# Shaping a Nanobody Against a Ribosomal Subunit Interface Protein

The target is a ribosomal subunit interface protein from the pseudomallei group of bacteria, possibly a single domain of it. The nanobody's site is a largely helical surface rich in charged side chains.

Target sequence: MKLPLEISIQGMPRSAALEEAIARHAAKLERYCAEIIRCRVSVILDDKHKHQGKPFDVHVDVTIPGREIVSNRESDEDVYVALRDAFGNAERMLDDAASKRRDQTRRSA

Starting nanobody: AVQLQASGGGFVQPGGSLRLSCAASGFTFSKYSMNWFRQAPGKEREFVSEIGLTGYLTYYADSVKGRFTISRDNSKNTVYLQMNSLRAEDTATYYCAKDNLGDKGAGDDYYWGQGTQVTVSS

A model of the two together, with the target as the first chain:
Amino acid sequence: MKLPLEISIQGMPRSAALEEAIARHAAKLERYCAEIIRCRVSVILDDKHKHQGKPFDVHVDVTIPGREIVSNRESDEDVYVALRDAFGNAERMLDDAASKRRDQTRRSA
Amino acid sequence: AVQLQASGGGFVQPGGSLRLSCAASGFTFSKYSMNWFRQAPGKEREFVSEIGLTGYLTYYADSVKGRFTISRDNSKNTVYLQMNSLRAEDTATYYCAKDNLGDKGAGDDYYWGQGTQVTVSS
Repeated sequence: MKLPLEISIQGMPRSAALEEAIARHAAKLERYCAEIIRCRVSVILDDKHKHQGKPFDVHVDVTIPGREIVSNRESDEDVYVALRDAFGNAERMLDDAASKRRDQTRRSA
Repeated sequence: AVQLQASGGGFVQPGGSLRLSCAASGFTFSKYSMNWFRQAPGKEREFVSEIGLTGYLTYYADSVKGRFTISRDNSKNTVYLQMNSLRAEDTATYYCAKDNLGDKGAGDDYYWGQGTQVTVSS
């Protein structure tokens, strides 16, 4: 990944496997969209304030020119599933932004 | 269980076209990126193309860019590869692959389906 990737992990120890998975997800987004300026990922383990018994919360913030795309918090009992879902939401939001610009251009022509 | 079955391969002359399909089951197809890889005899598997969840975001190896088009239909759990302007060096077994980044305990980065043979020769 050529652009800055910021990883915040709270409530659990950092692990090489988790950080590698995050880096792979971010690299995939960068392959799709060269406009990405920055990617920030937050992973929180909070056993006391679980969302429906799901202690892992993941949040992805992707910055493109003129816009921030912030995924909704994704919670799961498996941190890798929460990570997949958070990056999936970020991808859908990137896709939706590009699709709206394409539709507007096509209608203008 | 995850199942990926590639089909549509065959024998074709240089300059010809083929369309590959990959039927997927055993996972939530719309939550995963899908890939095509290929392996020629005596060589390592190499990346061909990738498509994101919705089918809009795509990425291609330089060797196939402009000639190959990846697409997907999430309603049919199927990914496609349209191969045009085929060359002898495109001869390989082609595999579709599921990204394992959302799977707990997966040993490889990808789950590999059964491949389909593409042979480009005069």

Numbering is sequential along each chain, not by an antibody scheme. All structures and outcomes here are model predictions, untested by experiment.

At the start, the binder's CDR1 loop meets target Lys28, Tyr32, Arg84 and Asp85. Its CDR2 spans target Arg31, Tyr32, Glu91 and Asp95, and its CDR3 reaches target Arg24, His25 and Lys28. Each mutant is built on, and compared with, the best nanobody so far, called the working design.

## 1. Positions 52 and 57

Q: What happens when binder Gly52 goes to Leu and Leu57 to Val, both in CDR2?

A: The mutant scores far below the starting design. Gly52 lies at the fringe of target Tyr32 and Glu91, and Leu57 rests against that tyrosine. The mutant has no reliably predicted placement, so neither mutation can be singled out.

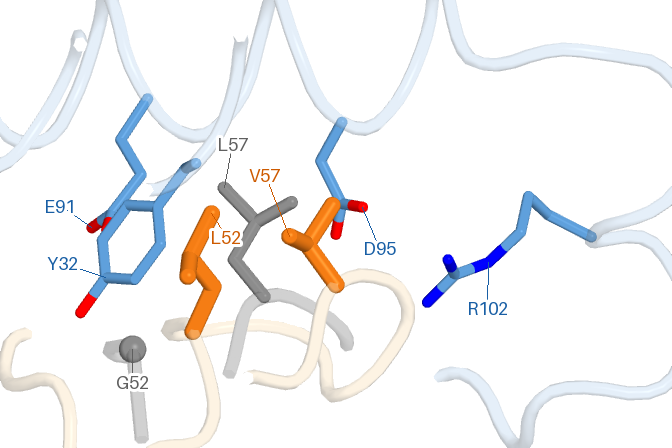
Gly52 to Leu and Leu57 to Val, with old side chains gray, new ones orange, and target Tyr32, Glu91, Asp95 and Arg102 blue. The close-ups each come from a single predicted structure, whose polar contacts are dashed; only those that persist from model to model count as bonds in the text.

## 2. Position 56

Q: How does Tyr56 to Lys fare in CDR2?

A: It scores above the starting design and becomes the working design. The tyrosine lies against target Asp95 and Arg102. Lysine stays against Asp95 and adds a salt bridge, suggesting that a positive charge suits this spot.

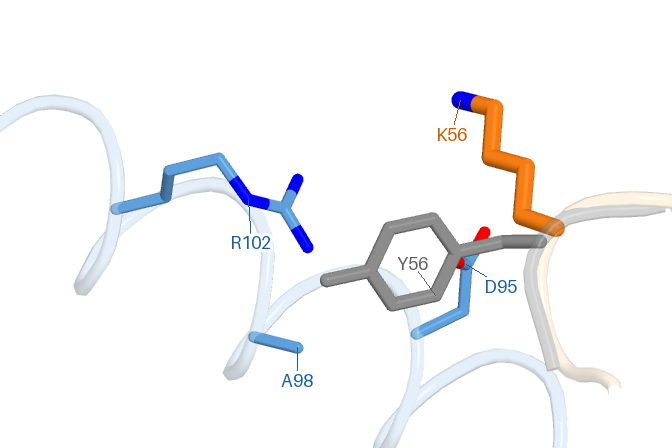
Tyr56 to Lys beside target Asp95, Ala98 and Arg102.

## 3. Positions 106 and 108

Q: What about Ala106 to Pro with Asp108 to Gly, in CDR3?

A: The pair is computed to be favorable and is carried forward. Neither original residue touches the target consistently. Pro106 now meets target Ala17 and hydrogen-bonds through its backbone to target Arg24, which Gly108 grazes. Binder Thr54 gains contact with target Arg92, while binder Asp109 loses its salt bridge to Arg24. A stiff proline and a flexible glycine may together reposition the loop.

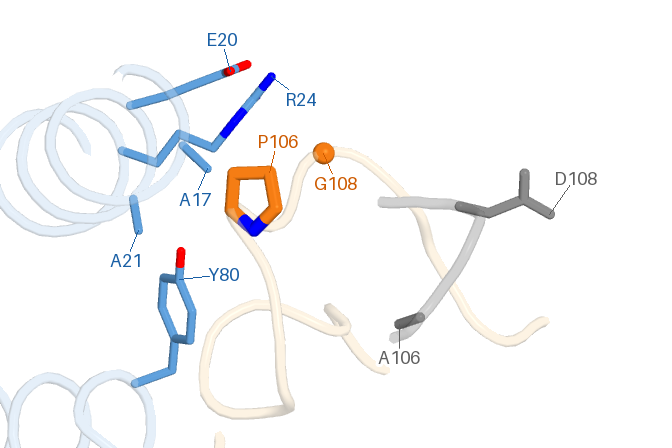
Ala106 to Pro and Asp108 to Gly near target Ala17 and Arg24, with the old binder overlaid on the new pose.

## 4. Position 59

Q: Does Tyr59 to Phe, in CDR2, make a difference?

A: It scores about level with the working design, so tyrosine stays. Either ring leans on target Arg31, which suggests that the hydroxyl contributes little.

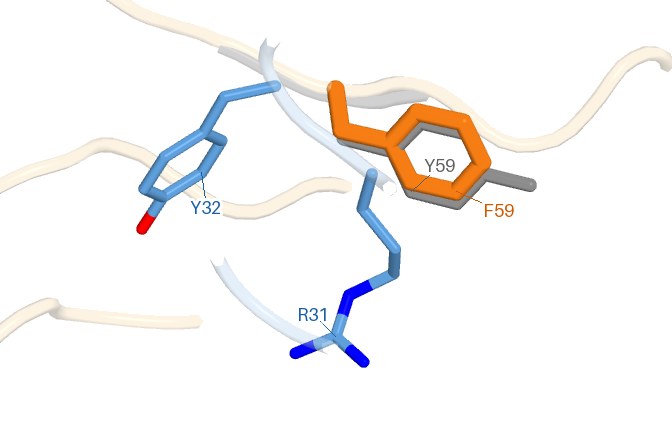
Tyr59 to Phe beside target Arg31 and Tyr32.

## 5. Positions 30 and 50

Q: What follows from Ser30 to Trp in CDR1 and Glu50 to Trp in CDR2?

A: The mutant underperforms heavily in silico. Ser30 skims target Arg92, whereas Trp30 finds no lasting partner. Trp50 meets target Tyr32 and Glu91 but gives up glutamate's salt bridge to target Arg31. The nanobody shifts, and its Ser33 lets go of target Lys28. Both added bulk and lost charge pairing may contribute.

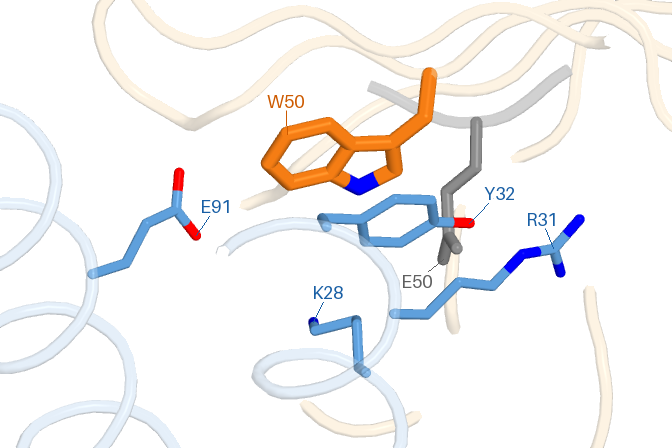
Glu50 to Trp among target Lys28, Arg31, Tyr32 and Glu91.

## 6. Positions 33 and 105

Q: Where does Ser33 to Leu in CDR1, with Gly105 to Tyr in CDR3, land?

A: It scores far below the working design. Leu33 presses against target Lys28 and Tyr32 but cannot replace serine's hydrogen bond to Lys28. Gly105 grazes target Ala21 and Tyr80, while Tyr105 holds no contact. Binder Pro106 also loses its bond to target Arg24, and new salt bridges to that arginine apparently do not compensate.

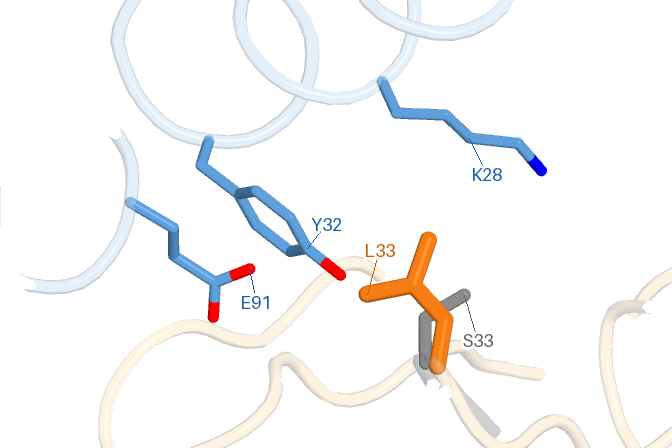
Ser33 to Leu near target Lys28, Tyr32 and Glu91.

## 7. Positions 59 and 101

Q: Suppose Tyr59 to Phe is paired with Leu101 to Ile in CDR3?

A: This is computed to be unfavorable. Phe59 still meets target Arg31. Leu101 covers target Ala21, Arg24 and His25, but isoleucine, which branches nearer the backbone, misses Ala21. Since Phe59 alone is about neutral, Ile101 is the likelier cause.

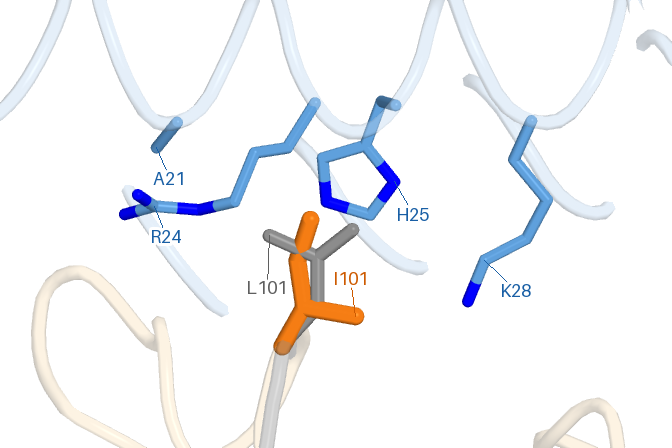
Leu101 to Ile beside target Ala21, Arg24, His25 and Lys28.

## 8. Positions 99 and 106

Q: How does CDR3 respond to Asp99 to Glu and Pro106 to Trp?

A: The mutant scores far below the working design. Glu99 preserves the salt bridge to target Lys28. Trp106 spreads over target Glu20, Ala21, Arg24 and Tyr80, but lacks proline's contact with target Ala17 and backbone bond to Arg24. Loop geometry may matter more here than surface covered.

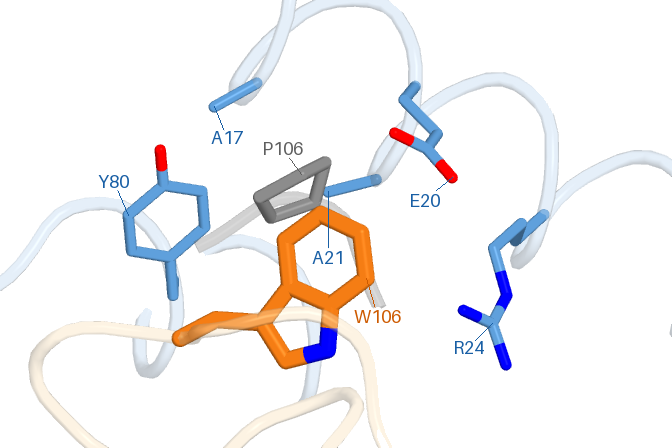
Pro106 to Trp near target Ala17, Glu20, Arg24 and Tyr80, with the old binder overlaid on the new pose.

## 9. Positions 104 and 105

Q: What do Lys104 to Pro and Gly105 to Ser do in CDR3?

A: Together they underperform in silico. Lys104 rests on target Asp78, which proline only brushes, and Ser105 has no persistent contact. Binder Asn100 gains a hydrogen bond to target Arg24 as Pro106 loses its own, hinting at a rearranged loop.

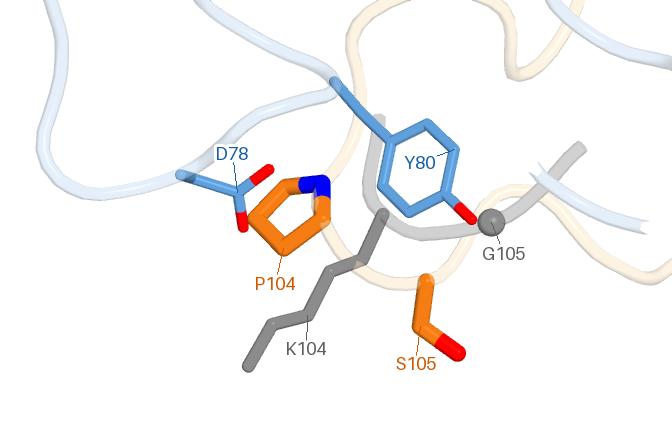
Lys104 to Pro and Gly105 to Ser near target Asp78 and Tyr80.

## 10. Positions 33 and 103

Q: What about two polar swaps, Ser33 to Asn in CDR1 and Asp103 to Asn in CDR3?

A: They are computed to be strongly unfavorable. Asn33 hydrogen-bonds to target Tyr32 in place of Lys28, while binder residue 103 remains peripheral, near target Tyr80. The bond from binder Pro106 to target Arg24 also disappears. Polarity alone seems insufficient when the partners change.

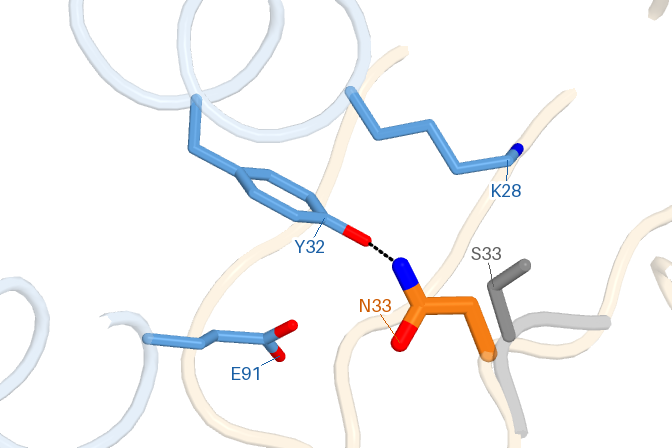
Ser33 to Asn near target Lys28, Tyr32 and Glu91.

## 11. Positions 33 and 101

Q: How does binder Ser33 to Tyr fare alongside Leu101 to Ile?

A: The combination scores below the working design. Tyr33 hydrogen-bonds to target Glu91 instead of Lys28, and Ile101 trades target Ala21 for Lys28. The binder's own Tyr32 loses target Arg84, which bonds to the backbone of binder Gly102 instead. Either mutation could be responsible.

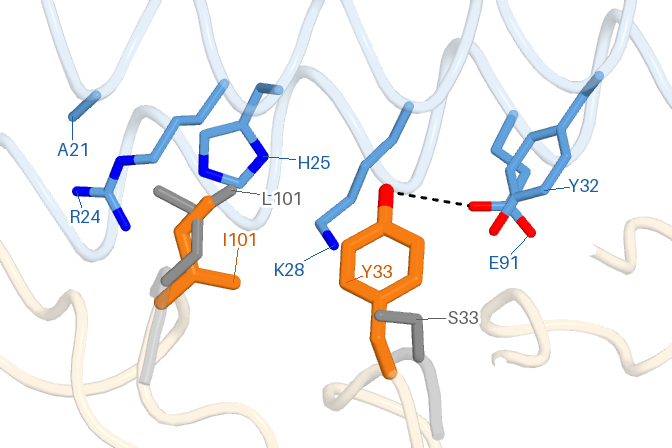
Ser33 to Tyr and Leu101 to Ile with target Ala21, Lys28, Tyr32 and Glu91.

## 12. Position 105

Q: What does Gly105 to Pro do by itself in CDR3?

A: It underperforms in silico. Proline makes fuller contact with target Tyr80, but neighboring Pro106 loses its backbone bond to target Arg24. The mutants carrying Tyr105 and Ser105 lose it too, so glycine probably permits a backbone shape that supports this bond.

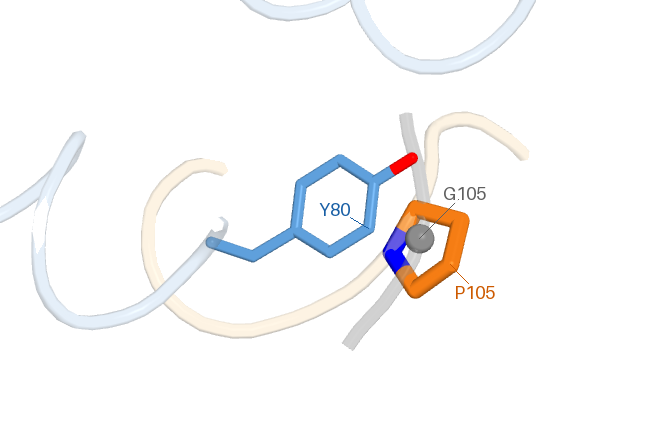
Gly105 to Pro beside target Tyr80.

## 13. Positions 56 and 104

Q: What follows from Lys56 to Arg in CDR2 and Lys104 to His in CDR3?

A: The mutant outperforms the working design in silico and replaces it. By this stage Lys56 touches target Asp95 without a salt bridge, and arginine restores one. His104 keeps the contact with target Asp78, adds a hydrogen bond to it, and settles against target Tyr80. Either mutation, or both, could supply the gain.

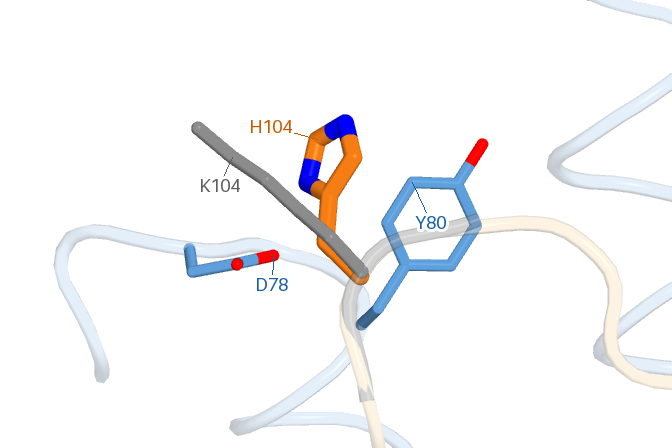
Lys104 to His beside target Asp78 and Tyr80.

## 14. Position 107

Q: What happens with Gly107 to Asp in CDR3?

A: It scores far below the working design. Glycine only brushes target Arg24, and aspartate has no stable partner, so local contacts explain little. Binder His104 and Ser33 lose packing against target Asp78 and Lys28, respectively, which may reflect an altered loop shape.

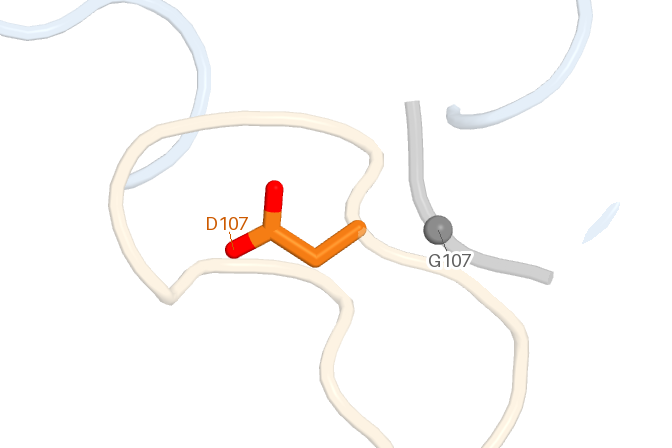
Gly107 to Asp, with the old binder overlaid on the new pose and no target residue near enough to draw.

## 15. Positions 32 and 53

Q: How do Tyr32 to Trp in CDR1 and Leu53 to Lys in CDR2 fare?

A: The pair is computed to be strongly unfavorable. Trp32 stays against target Arg84 but loses tyrosine's hydrogen bond. Lys53 retains the backbone bond to target Glu91, yet loses leucine's packing against target Gly88 and Glu91 and sits near target Arg92, which probably repels it. Binder Lys31 also loses its salt bridge to target Asp85.

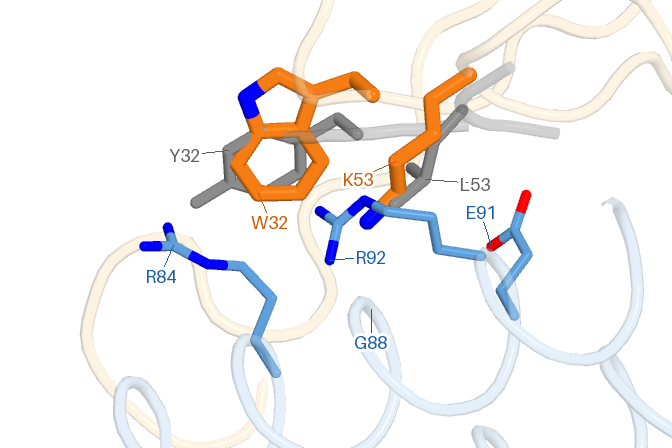
Tyr32 to Trp and Leu53 to Lys near target Arg84, Gly88, Glu91 and Arg92.

## 16. Positions 53 and 102

Q: What about Leu53 to His in CDR2 with Gly102 to Trp in CDR3?

A: This mutant underperforms by a wide margin in silico. Leu53 fits against target Gly88 and Glu91, while Gly102 skirts target His25, Tyr80, Val81 and Arg84. Tryptophan may not fit there, but the modelled complex is too uncertain to show new contacts.

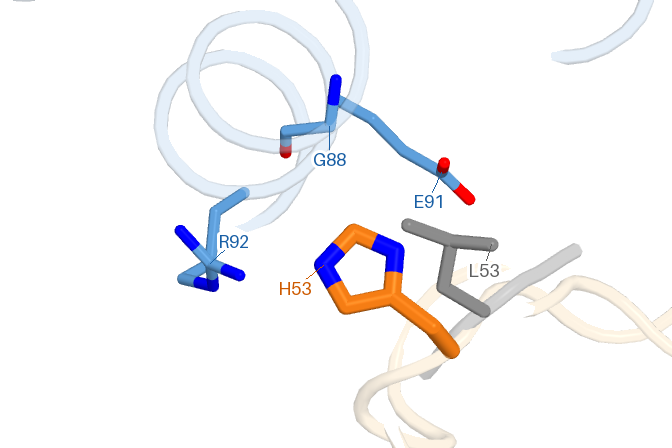
Leu53 to His near target Gly88, Glu91 and Arg92.

## 17. Positions 52 and 57

Q: Where does Gly52 to Phe with Leu57 to Val, in CDR2, land?

A: It scores below the working design. Phe52 reaches target Lys28, Arg31, Tyr32 and Glu91, but binder Ser33 and Glu50 lose packing nearby. Val57 keeps target Tyr32 while missing Glu91 and Asp95, which Leu57 now touches. The ring may crowd its neighbors, or valine may be too short.

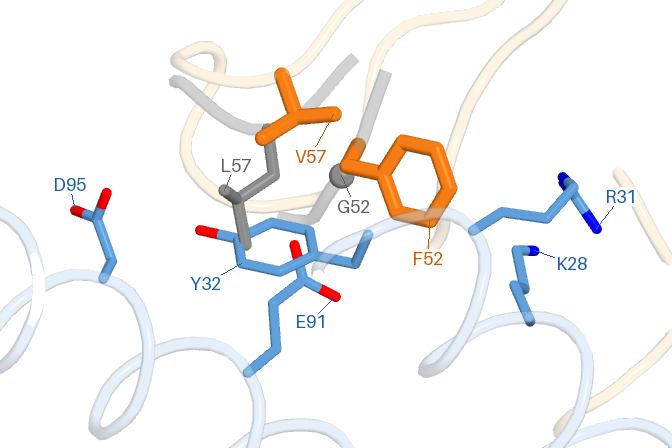
Gly52 to Phe and Leu57 to Val among target Lys28, Arg31, Tyr32, Glu91 and Asp95.

## 18. Position 102

Q: What does one added methyl group, Gly102 to Ala, do in CDR3?

A: It is computed to be strongly unfavorable. Alanine makes firmer contact with target Arg84, but binder His104 loses both its hydrogen bond and its packing with target Asp78. Even a small side chain seems to displace the loop.

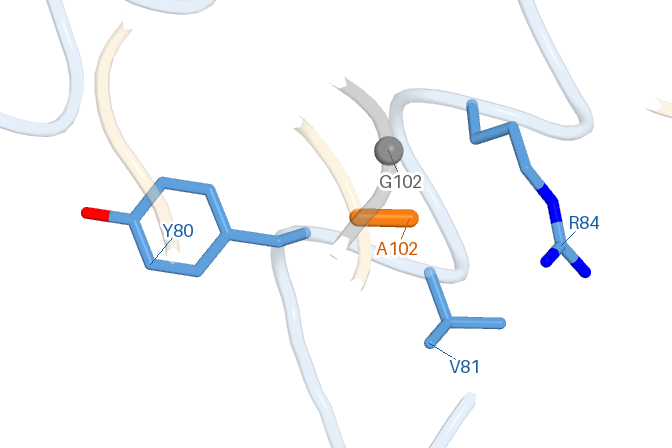
Gly102 to Ala near target Tyr80, Val81 and Arg84.

## 19. Positions 104 and 105

Q: How does CDR3 take His104 to Gly with Gly105 to Tyr?

A: The mutant scores below the working design. Gly104 merely grazes target Asp78 and Tyr80, which histidine engages closely, and Tyr105 hardly reaches Tyr80. Binder Pro106 again loses its bond to target Arg24. The missing hydrogen bonds plausibly explain the drop.

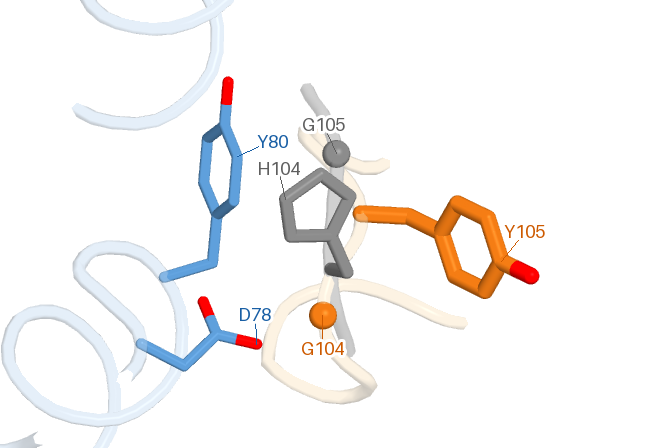
His104 to Gly and Gly105 to Tyr near target Asp78 and Tyr80.

## What this target wants

The best design is mutant 13, which scores far above the start. Relative to that start, it carries Tyr56 to Arg, Lys104 to His, Ala106 to Pro and Asp108 to Gly, and its interface is predicted with confidence.

Final nanobody: AVQLQASGGGFVQPGGSLRLSCAASGFTFSKYSMNWFRQAPGKEREFVSEIGLTGRLTYYADSVKGRFTISRDNSKNTVYLQMNSLRAEDTATYYCAKDNLGDHGPGGDYYWGQGTQVTVSS

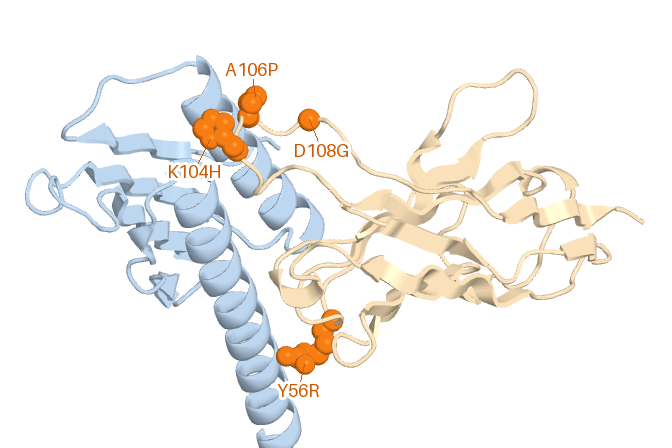
The final complex, with the target pale blue, the binder pale orange and side chains that differ from the start as orange spheres.

The predictions favor matching the target's charges locally: a positive side chain at binder position 56 for target Asp95, acids at binder positions 50 and 99 for target Arg31 and Lys28, and binder Lys31 for target Asp85. They also favor specific hydrogen bonds, from binder Tyr32, small Ser33, His104 and the Pro106 backbone to target Arg84, Lys28, Asp78 and Arg24, respectively. Binder leucines 53, 57 and 101 provide nonpolar packing along the helices, and either Tyr or Phe serves at 59.

The predictions disfavor replacing binder glycines 102, 105 and 107, each of which loses ground even when mutated alone. On the less direct evidence of paired mutations, they also disfavor larger side chains at binder positions 33, 50, 52 and 106, and positive charge at 53. On this surface, extra contact is not expected to help when it costs an existing hydrogen bond or salt bridge.